Side-chain substitutions in an antibody Fv directed at a DUF6948 protein

The target, a DUF6948 domain-containing protein from Xanthomonadales: MTAKKTASRPVIVCTEHRGVFFGYADDTSGNTIKLERARMAIRFGTTRGLVELAETGPTSSSKVSARADVDIRKVTAVFEVTPAAVEKWENA

The starting Fv: VH: DVQLQESGPSLVKPSQTLSLTCSVTGDSLRDGEYSWIRKFPGNRLEYMGFVVYEEMISYNPSLKSRISITRDTSKNQYYLDLNSVTTEDTATYYCANNHTGYWGQGTLVTVSA VL: DIVLTQSPATLSVTPGNSVSLSCRASQSVGRDLHWYQQKSHESPRLLIKYASELVSGIPSRFSGSGSGTDFTLSINSVETEDFGMYFCQQDFDAPLTFGGGTKLEIK

The two are predicted to dock like this:
Amino acid sequence: MTAKKTASRPVIVCTEHRGVFFGYADDTSGNTIKLERARMAIRFGTTRGLVELAETGPTSSSKVSARADVDIRKVTAVFEVTPAAVEKWENA
Amino acid sequence: DVQLQESGPSLVKPSQTLSLTCSVTGDSLRDGEYSWIRKFPGNRLEYMGFVVYEEMISYNPSLKSRISITRDTSKNQYYLDLNSVTTEDTATYYCANNHTGYWGQGTLVTVSA
Amino acid sequence: DIVLTQSPATLSVTPGNSVSLSCRASQSVGRDLHWYQQKSHESPRLLIKYASELVSGIPSRFSGSGSGTDFTLSINSVETEDFGMYFCQQDFDAPLTFGGGTKLEIK
Repeated sequence: MTAKKTASRPVIVCTEHRGVFFGYADDTSGNTIKLERARMAIRFGTTRGLVELAETGPTSSSKVSARADVDIRKVTAVFEVTPAAVEKWENA
Repeated sequence: DVQLQESGPSLVKPSQTLSLTCSVTGDSLRDGEYSWIRKFPGNRLEYMGFVVYEEMISYNPSLKSRISITRDTSKNQYYLDLNSVTTEDTATYYCANNHTGYWGQGTLVTVSA
Repeated sequence: DIVLTQSPATLSVTPGNSVSLSCRASQSVGRDLHWYQQKSHESPRLLIKYASELVSGIPSRFSGSGSGTDFTLSINSVETEDFGMYFCQQDFDAPLTFGGGTKLEIK
């Protein structure tokens, strides 16, 4: 009856329309992902693009959105996010 | 450098829809995060919602059944519609750019019979 | 919703003296706490972002400190143009919220 709440894990989710979202998800297996406290990359601010956002996170040149809970549709990719990148995303 | 200007009616009757426009200059709506905020009599501020590009719109849950934020990037404008207003919706309404922290001048909207 | 509680509600001060304004969050917001000033008949102006980062163009007599749940805005040697309302605002989690404000007024 009581569902086991697994800890949501940090991910970057990409969409068909080139949206890039950082947030927390407990299920990434579908074409729609519920992403908690999501932040969208408005401007990457990186020299290596999306990979850098996952590996080391946004920079002082990046622009990210305020947090919101969203259902992300038309997912094209999910990236694991390093602990160092998570800290940068949370402090952006 | 970014400038915002609210426009719309100053008086709305109860049960009608409050509709406001924010005109943005000095930045493209496609490149920013833009919001609506209101200030009630007594100095209470309420964040109503924001929009980022075409894919992310967030509403304050307290308004979710009544609020709509839309945009027209060709005019570089975004809009607030608040349905079924009551006198409790009387407030000064502001649009703002979240990354610069700049707000428009604000427009007082009175909801009165 | 994250509630921000500002104290005191009103602070009377003689120009030249220093003051501190408090903002407390109902849960941790990390450093995602920002301060605005609003003078009569003006729109709010961002003073401090991320708890302690002074915004370009804001006088150095303004400073911010704190993290987590307890935050302070300090004004060293208050000037007459500083009187007005001060609001804290968090963007750690939706919905974004403001504190109830502190009115800074001349003694």

Binder residues carry the prefix HC (heavy chain) or LC (light chain), and residues without a prefix belong to the target. Numbering runs sequentially along each chain and follows no antibody scheme. All structures and binding outcomes described here are computed, not measured.

The site centers on a target loop running from Lys63 to Ala68. The heavy chain meets this loop, the nonpolar loop residues Met40 and Ile42, and the strand residues Thr15 and Phe21. The light chain approaches Arg67 and the C-terminal Ala92. Each mutant is made from, and compared with, the best design so far, called the incumbent.

1. The first mutant carries LC Asp32Tyr in CDR-L1, where the aspartate forms a salt bridge with Arg67. The substitution is predicted to be favorable for binding, and the mutant becomes the incumbent. The tyrosine lies against Arg39 and Ala92, and it hydrogen-bonds to Arg39 and to the backbone of Glu90 and Ala92. HC Val52 and HC Met56 also gain contacts. A large ring with a polar tip can pack and hydrogen-bond at once, which probably more than repays the lost salt bridge.

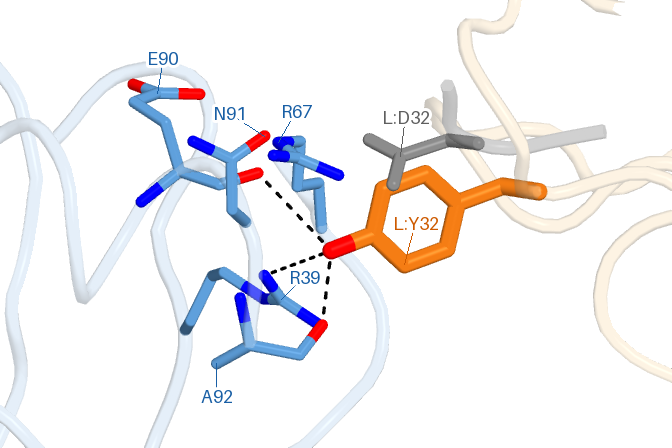
LC Asp32Tyr is shown with Arg39, Arg67, Glu90 and Ala92, with the old side chain in gray, the new one in orange and target residues in blue. Each close-up shows one of several predicted models, with close polar atoms joined by dashes; some don't hold up in repeat predictions, and the text doesn't count them.

2. This mutant combines HC Val52Pro with LC Arg31Asp. The valine, in CDR-H2, rests against Met40, Ile42 and Ser65, while the arginine, in CDR-L1, hydrogen-bonds to the backbone of Asn91. Once the pair is introduced, the Fv is predicted to become a far weaker binder, and the incumbent stands. No reliable bound arrangement emerges. Proline may distort CDR-H2, or the charge reversal may be unwelcome near the target's C-terminus, but the two effects cannot be separated.

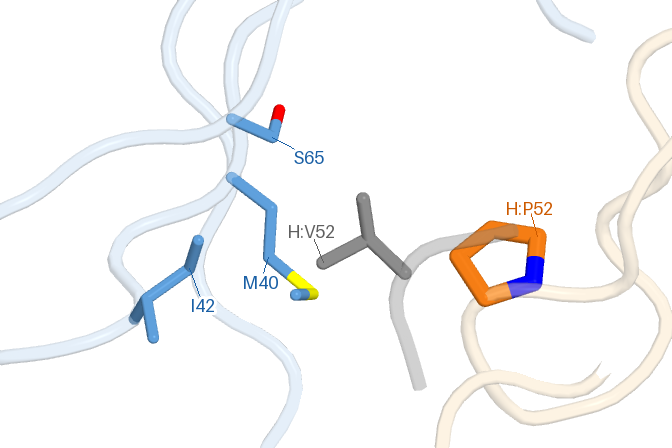
HC Val52Pro is shown with Met40, Ile42 and Ser65.

3. HC Glu33Phe alters a CDR-H1 residue that lies against Ser65 and Ala66 and hydrogen-bonds to the Ala66 backbone. Owing to this substitution, the modelled complex weakens greatly, and the mutant is discarded. The Fv can no longer be placed on the target with confidence. Phenylalanine cannot replace the hydrogen bond, and its rigid ring is probably too bulky for a position so close to the target's main chain.

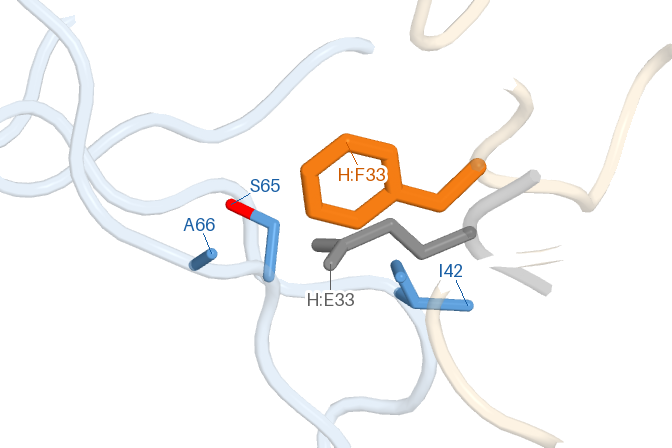
HC Glu33Phe is shown with Ile42, Ser65 and Ala66.

4. HC Ile57Met replaces a CDR-H2 residue that has no persistent contact with the target. The substitution is predicted to be neutral for binding and is not kept. The methionine only grazes Val70, while HC Val52 and HC Met56 lose contact with Ser65. Exchanging one nonpolar side chain for another at the rim apparently matters little.

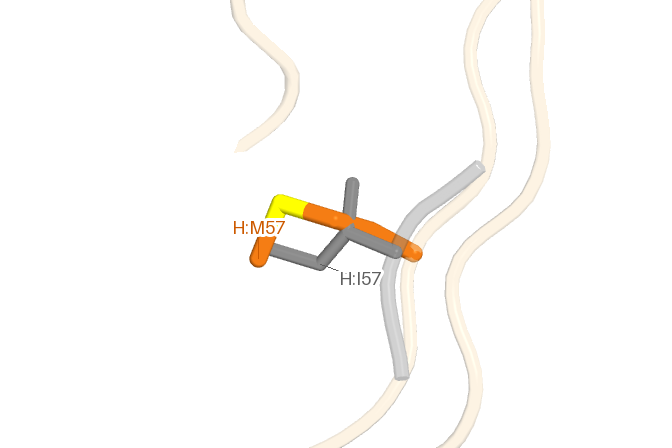
HC Ile57Met is shown with no target residue near enough to be drawn.

5. HC Arg30Tyr changes a CDR-H1 residue that just brushes Ile42. With the tyrosine in place, the Fv is expected to be neither a tighter nor a weaker binder, so the incumbent remains. The ring finds no lasting partner on the target, which suggests that this position is too peripheral for either side chain to contribute much.

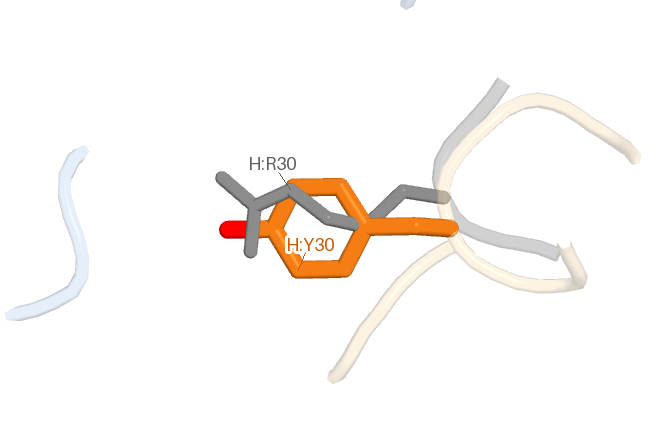
HC Arg30Tyr is shown with no target residue in drawing range.

6. LC Asp91Leu replaces a CDR-L3 aspartate in marginal contact with Ala66 and Arg67. Owing to this substitution, the computed complex strengthens, and the mutant becomes the incumbent. The leucine itself only skims Ala66. LC Asp93 now lies against Arg67, while CDR-H2 loses some contact with Ser65 and Met40. These shifts do not clearly explain the gain. One possibility is that the old carboxylate gave up water on binding without finding a good partner, a cost that leucine avoids.

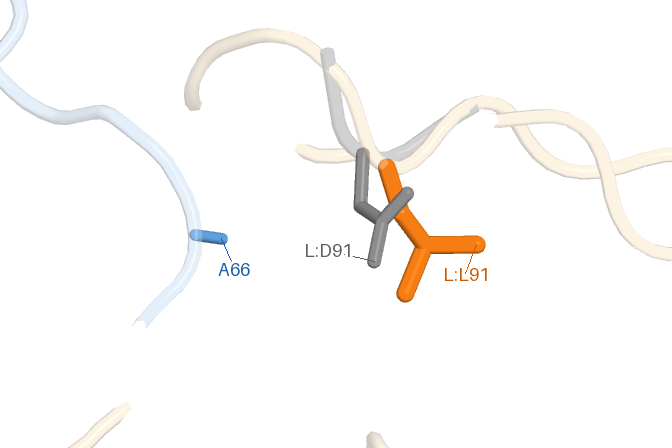
LC Asp91Leu is shown with Ala66.

7. HC Phe50Asp and HC Val52Gly are made together in CDR-H2. The phenylalanine covers Ala66 and Ala68, and the valine covers Met40 and Ile42. The pair is predicted to be highly unfavorable for binding and is dropped. The calculation yields no dependable complex. Both substitutions strip nonpolar surface from the interface, and one also sets a charge beside two alanines, so either or both could be responsible.

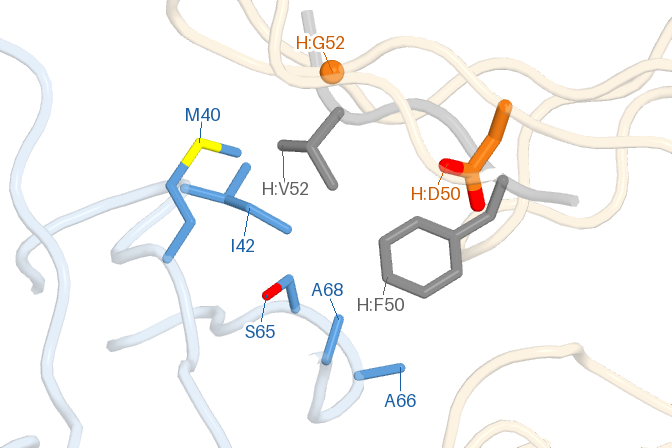
HC Phe50Asp and HC Val52Gly are shown with Met40, Ile42, Ala66 and Ala68.

8. LC Phe92Tyr adds a hydroxyl to a CDR-L3 residue that lies against Arg67 and hydrogen-bonds to it through the main chain. Once it is introduced, the Fv is predicted to bind neither more tightly nor more weakly, and the incumbent is retained. The tyrosine preserves these contacts and adds a hydrogen bond between the two backbones. The interaction seems to rely on the ring and main chain, which both amino acids share.

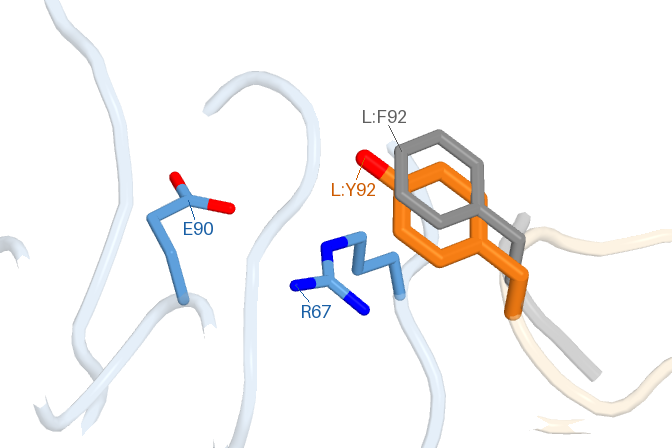
LC Phe92Tyr is shown with Arg67 and Glu90.

9. The next mutant pairs HC Tyr53Ser with LC Phe92Tyr. In the incumbent, HC Tyr53 of CDR-H2 no longer holds a stable contact with the target, and LC Phe92 engages Arg67. Owing to the pair, the predicted complex strengthens, and both substitutions pass into the new incumbent. The serine settles against Met40, LC Tyr92 behaves as before, and HC Phe50 loses contact with Ala68. Since LC Phe92Tyr alone is neutral, the serine probably supplies the gain, alone or in concert with it. A small side chain may let CDR-H2 sit more comfortably against Met40.

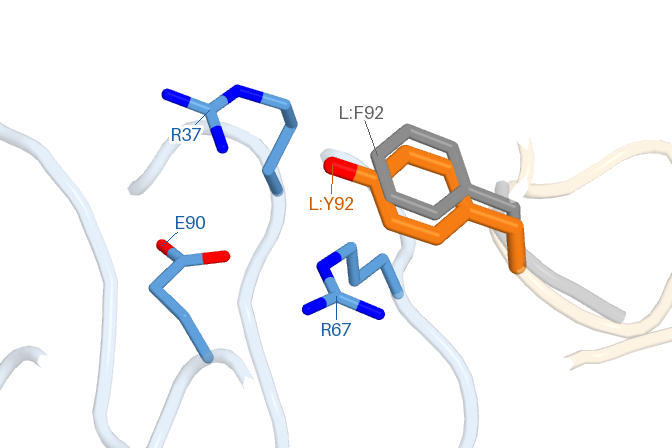
LC Phe92Tyr is shown with Arg37, Arg67 and Glu90.

10. LC Asp93Ile replaces a CDR-L3 residue that rests against Arg67 and, in the starting design, lies close to the like-charged Asp69. The substitution is computed to be favorable for binding, and this mutant takes over as incumbent. Isoleucine keeps the contact with Arg67, although LC Ala94 loses its contact with Ala68. The likely benefit is the removal of a negative charge near Asp69, together with a nonpolar surface suited to the aliphatic part of the arginine.

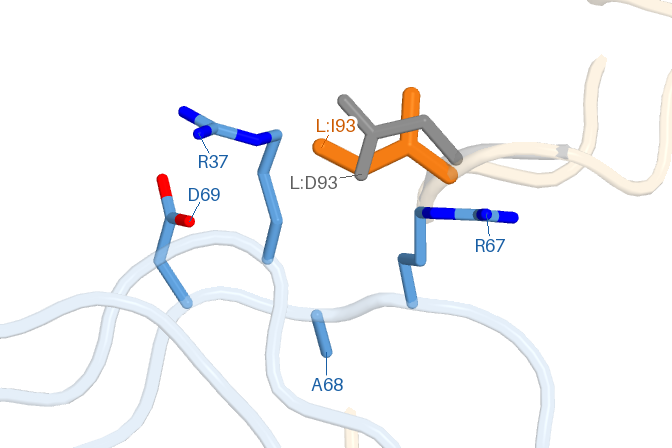
LC Asp93Ile is shown with Arg37, Arg67, Ala68 and Asp69.

11. HC His99Glu alters a CDR-H3 residue that contacts Lys63 and hydrogen-bonds to the backbone of Val64. With this substitution, the modelled Fv becomes neither a tighter nor a weaker binder, and the incumbent stays. The glutamate touches Lys63 but forms no salt bridge, and the bond to Val64 disappears. Elsewhere, LC Arg31 gains a hydrogen bond to the Ala92 backbone and LC Ala94 regains Ala68. The gains and losses may simply cancel.

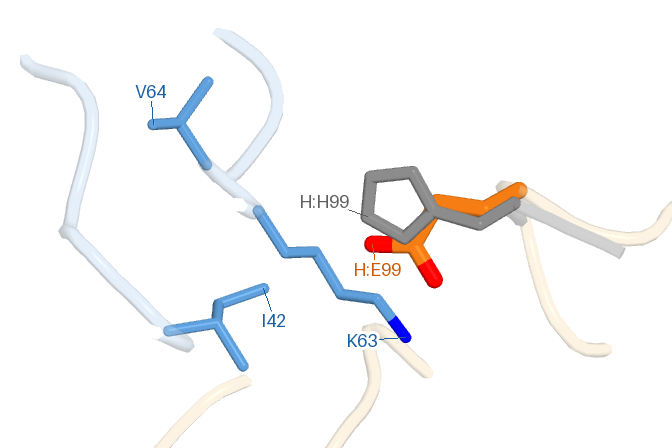
HC His99Glu is shown with Ile42, Lys63 and Val64.

12. HC Glu33Asp is combined with LC Leu96Trp. The glutamate touches Ser65 and bonds to the Ala66 backbone, and the leucine, in CDR-L3, also meets Ala66. Owing to these substitutions, the complex is predicted to weaken sharply, and neither is kept. The aspartate retains the hydrogen bond but loses Ser65, while the tryptophan still contacts Ala66. CDR-H2 gains contacts, but LC Tyr32 no longer packs against Ala92 and LC Tyr92 loses its bond to the Arg67 backbone. A shorter acid, a bulkier ring or both may shift the Fv on the central loop.

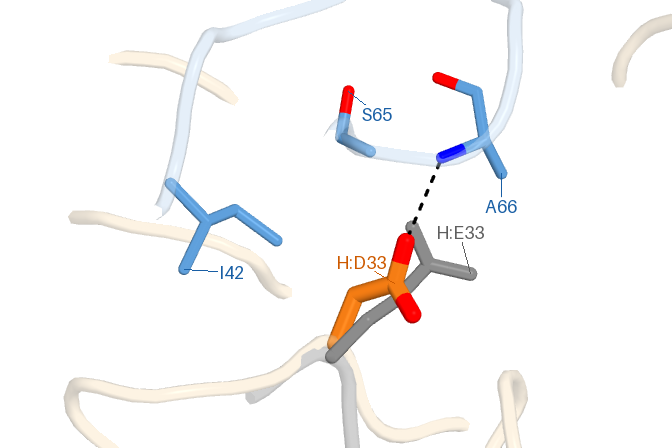
HC Glu33Asp is shown with Ile42, Ser65 and Ala66.

13. HC Glu55Leu and HC Met56Ile change neighbors in CDR-H2. The glutamate hydrogen-bonds to Thr15 and lies against Thr15, His17 and Phe21, while the methionine spans Phe21, Met40 and Val70. The pair is predicted to be unfavorable for binding, so the incumbent holds. The leucine keeps only Phe21, and the isoleucine no longer reaches Val70. LC Arg31 gains a bond to the Ala92 backbone, evidently too little to compensate. Either the lost polar anchor or the shorter reach could account for the decline.

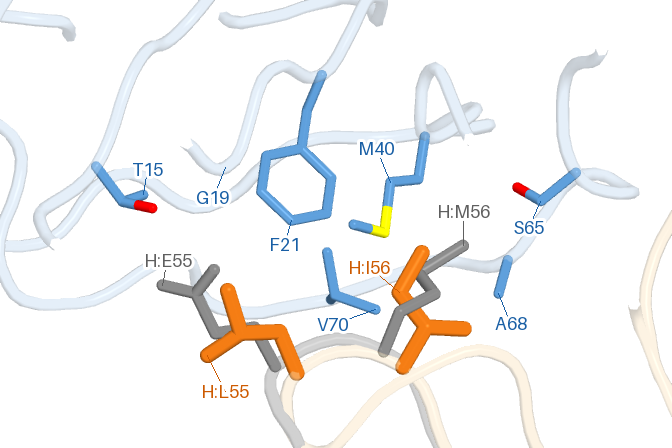
HC Glu55Leu and HC Met56Ile are shown with Thr15, Phe21, Met40 and Val70.

14. HC Glu33Ile and HC Glu55Tyr replace the glutamates that hydrogen-bond to the Ala66 backbone and to Thr15, respectively. Once both are introduced, the Fv is expected to become a weaker binder, and the mutant is set aside. The isoleucine touches Ile42 and Ser65. The tyrosine spreads over Thr15, Phe21, Arg73 and Lys74 and bonds to the Glu16 backbone, while HC Met56 and LC Ala94 pick up Ala68. Both original hydrogen bonds are gone, however, and the broader contact apparently does not make up for them. Neither substitution can be blamed individually.

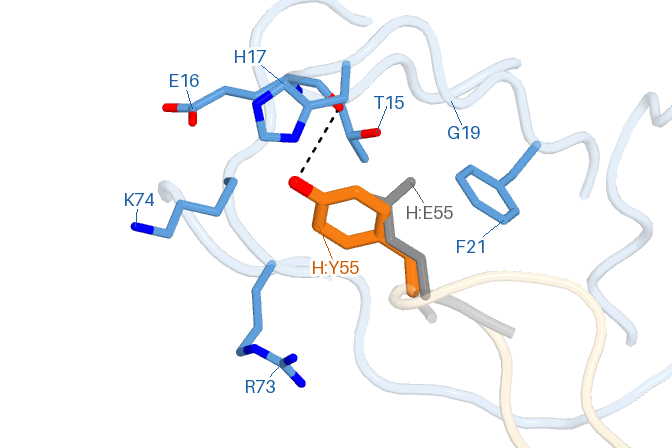
HC Glu55Tyr is shown with Thr15, Glu16, Phe21, Arg73 and Lys74.

15. LC Arg31Tyr replaces the CDR-L1 residue that hydrogen-bonds to the backbone of Asn91. With this substitution, the computed complex stays about as strong as before, and the incumbent is unchanged. The tyrosine makes the same kind of bond and also rests against Asn91. A positive charge therefore seems dispensable here.

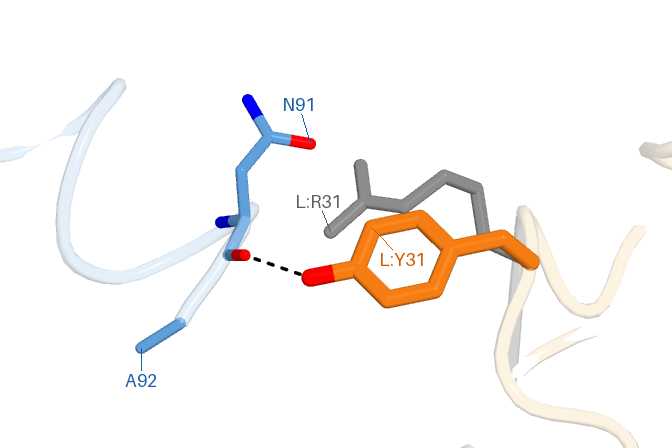
LC Arg31Tyr is shown with Asn91 and Ala92.

The best design overall is mutant 10, which carries HC Tyr53Ser, LC Asp32Tyr, LC Asp91Leu, LC Phe92Tyr and LC Asp93Ile. It is predicted to bind far better than the starting Fv, and its interface is modelled with confidence.

Its sequence: VH: DVQLQESGPSLVKPSQTLSLTCSVTGDSLRDGEYSWIRKFPGNRLEYMGFVVSEEMISYNPSLKSRISITRDTSKNQYYLDLNSVTTEDTATYYCANNHTGYWGQGTLVTVSA VL: DIVLTQSPATLSVTPGNSVSLSCRASQSVGRYLHWYQQKSHESPRLLIKYASELVSGIPSRFSGSGSGTDFTLSINSVETEDFGMYFCQQLYIAPLTFGGGTKLEIK

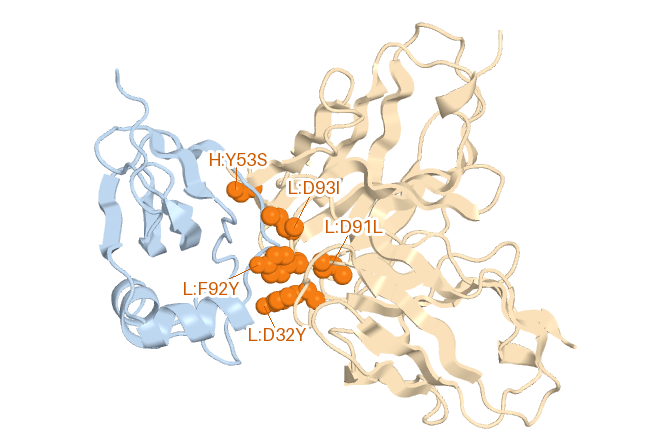
The whole final complex is shown with the target in pale blue, the binder in pale orange and the side chains that differ from the start as orange spheres.

On the light chain, the predictions favor uncharged side chains in place of three aspartates, even though the target presents arginines. Tyrosine at LC 32 links Arg39 to the target's C-terminal backbone, while leucine at LC 91 and isoleucine at LC 93 suit the surroundings of Ala66 and Arg67. Either phenylalanine or tyrosine serves at LC 92, and either arginine or tyrosine at LC 31.

On the heavy chain, the predictions favor keeping glutamate at HC 33, against the central loop, and at HC 55, beside Thr15. They also favor nonpolar residues at HC 50, 52 and 56, with a small serine at HC 53 next to Met40. The support for HC 50, 52, 55 and 56 is less direct, since these positions change only in double mutants. The substitutions tried at HC 30, 57 and 99 make little predicted difference. The features to avoid are a bulky ring at HC 33, a negative charge near Asp69 and, more tentatively, tryptophan at LC 96 or any loss of nonpolar cover over Met40 and Ile42.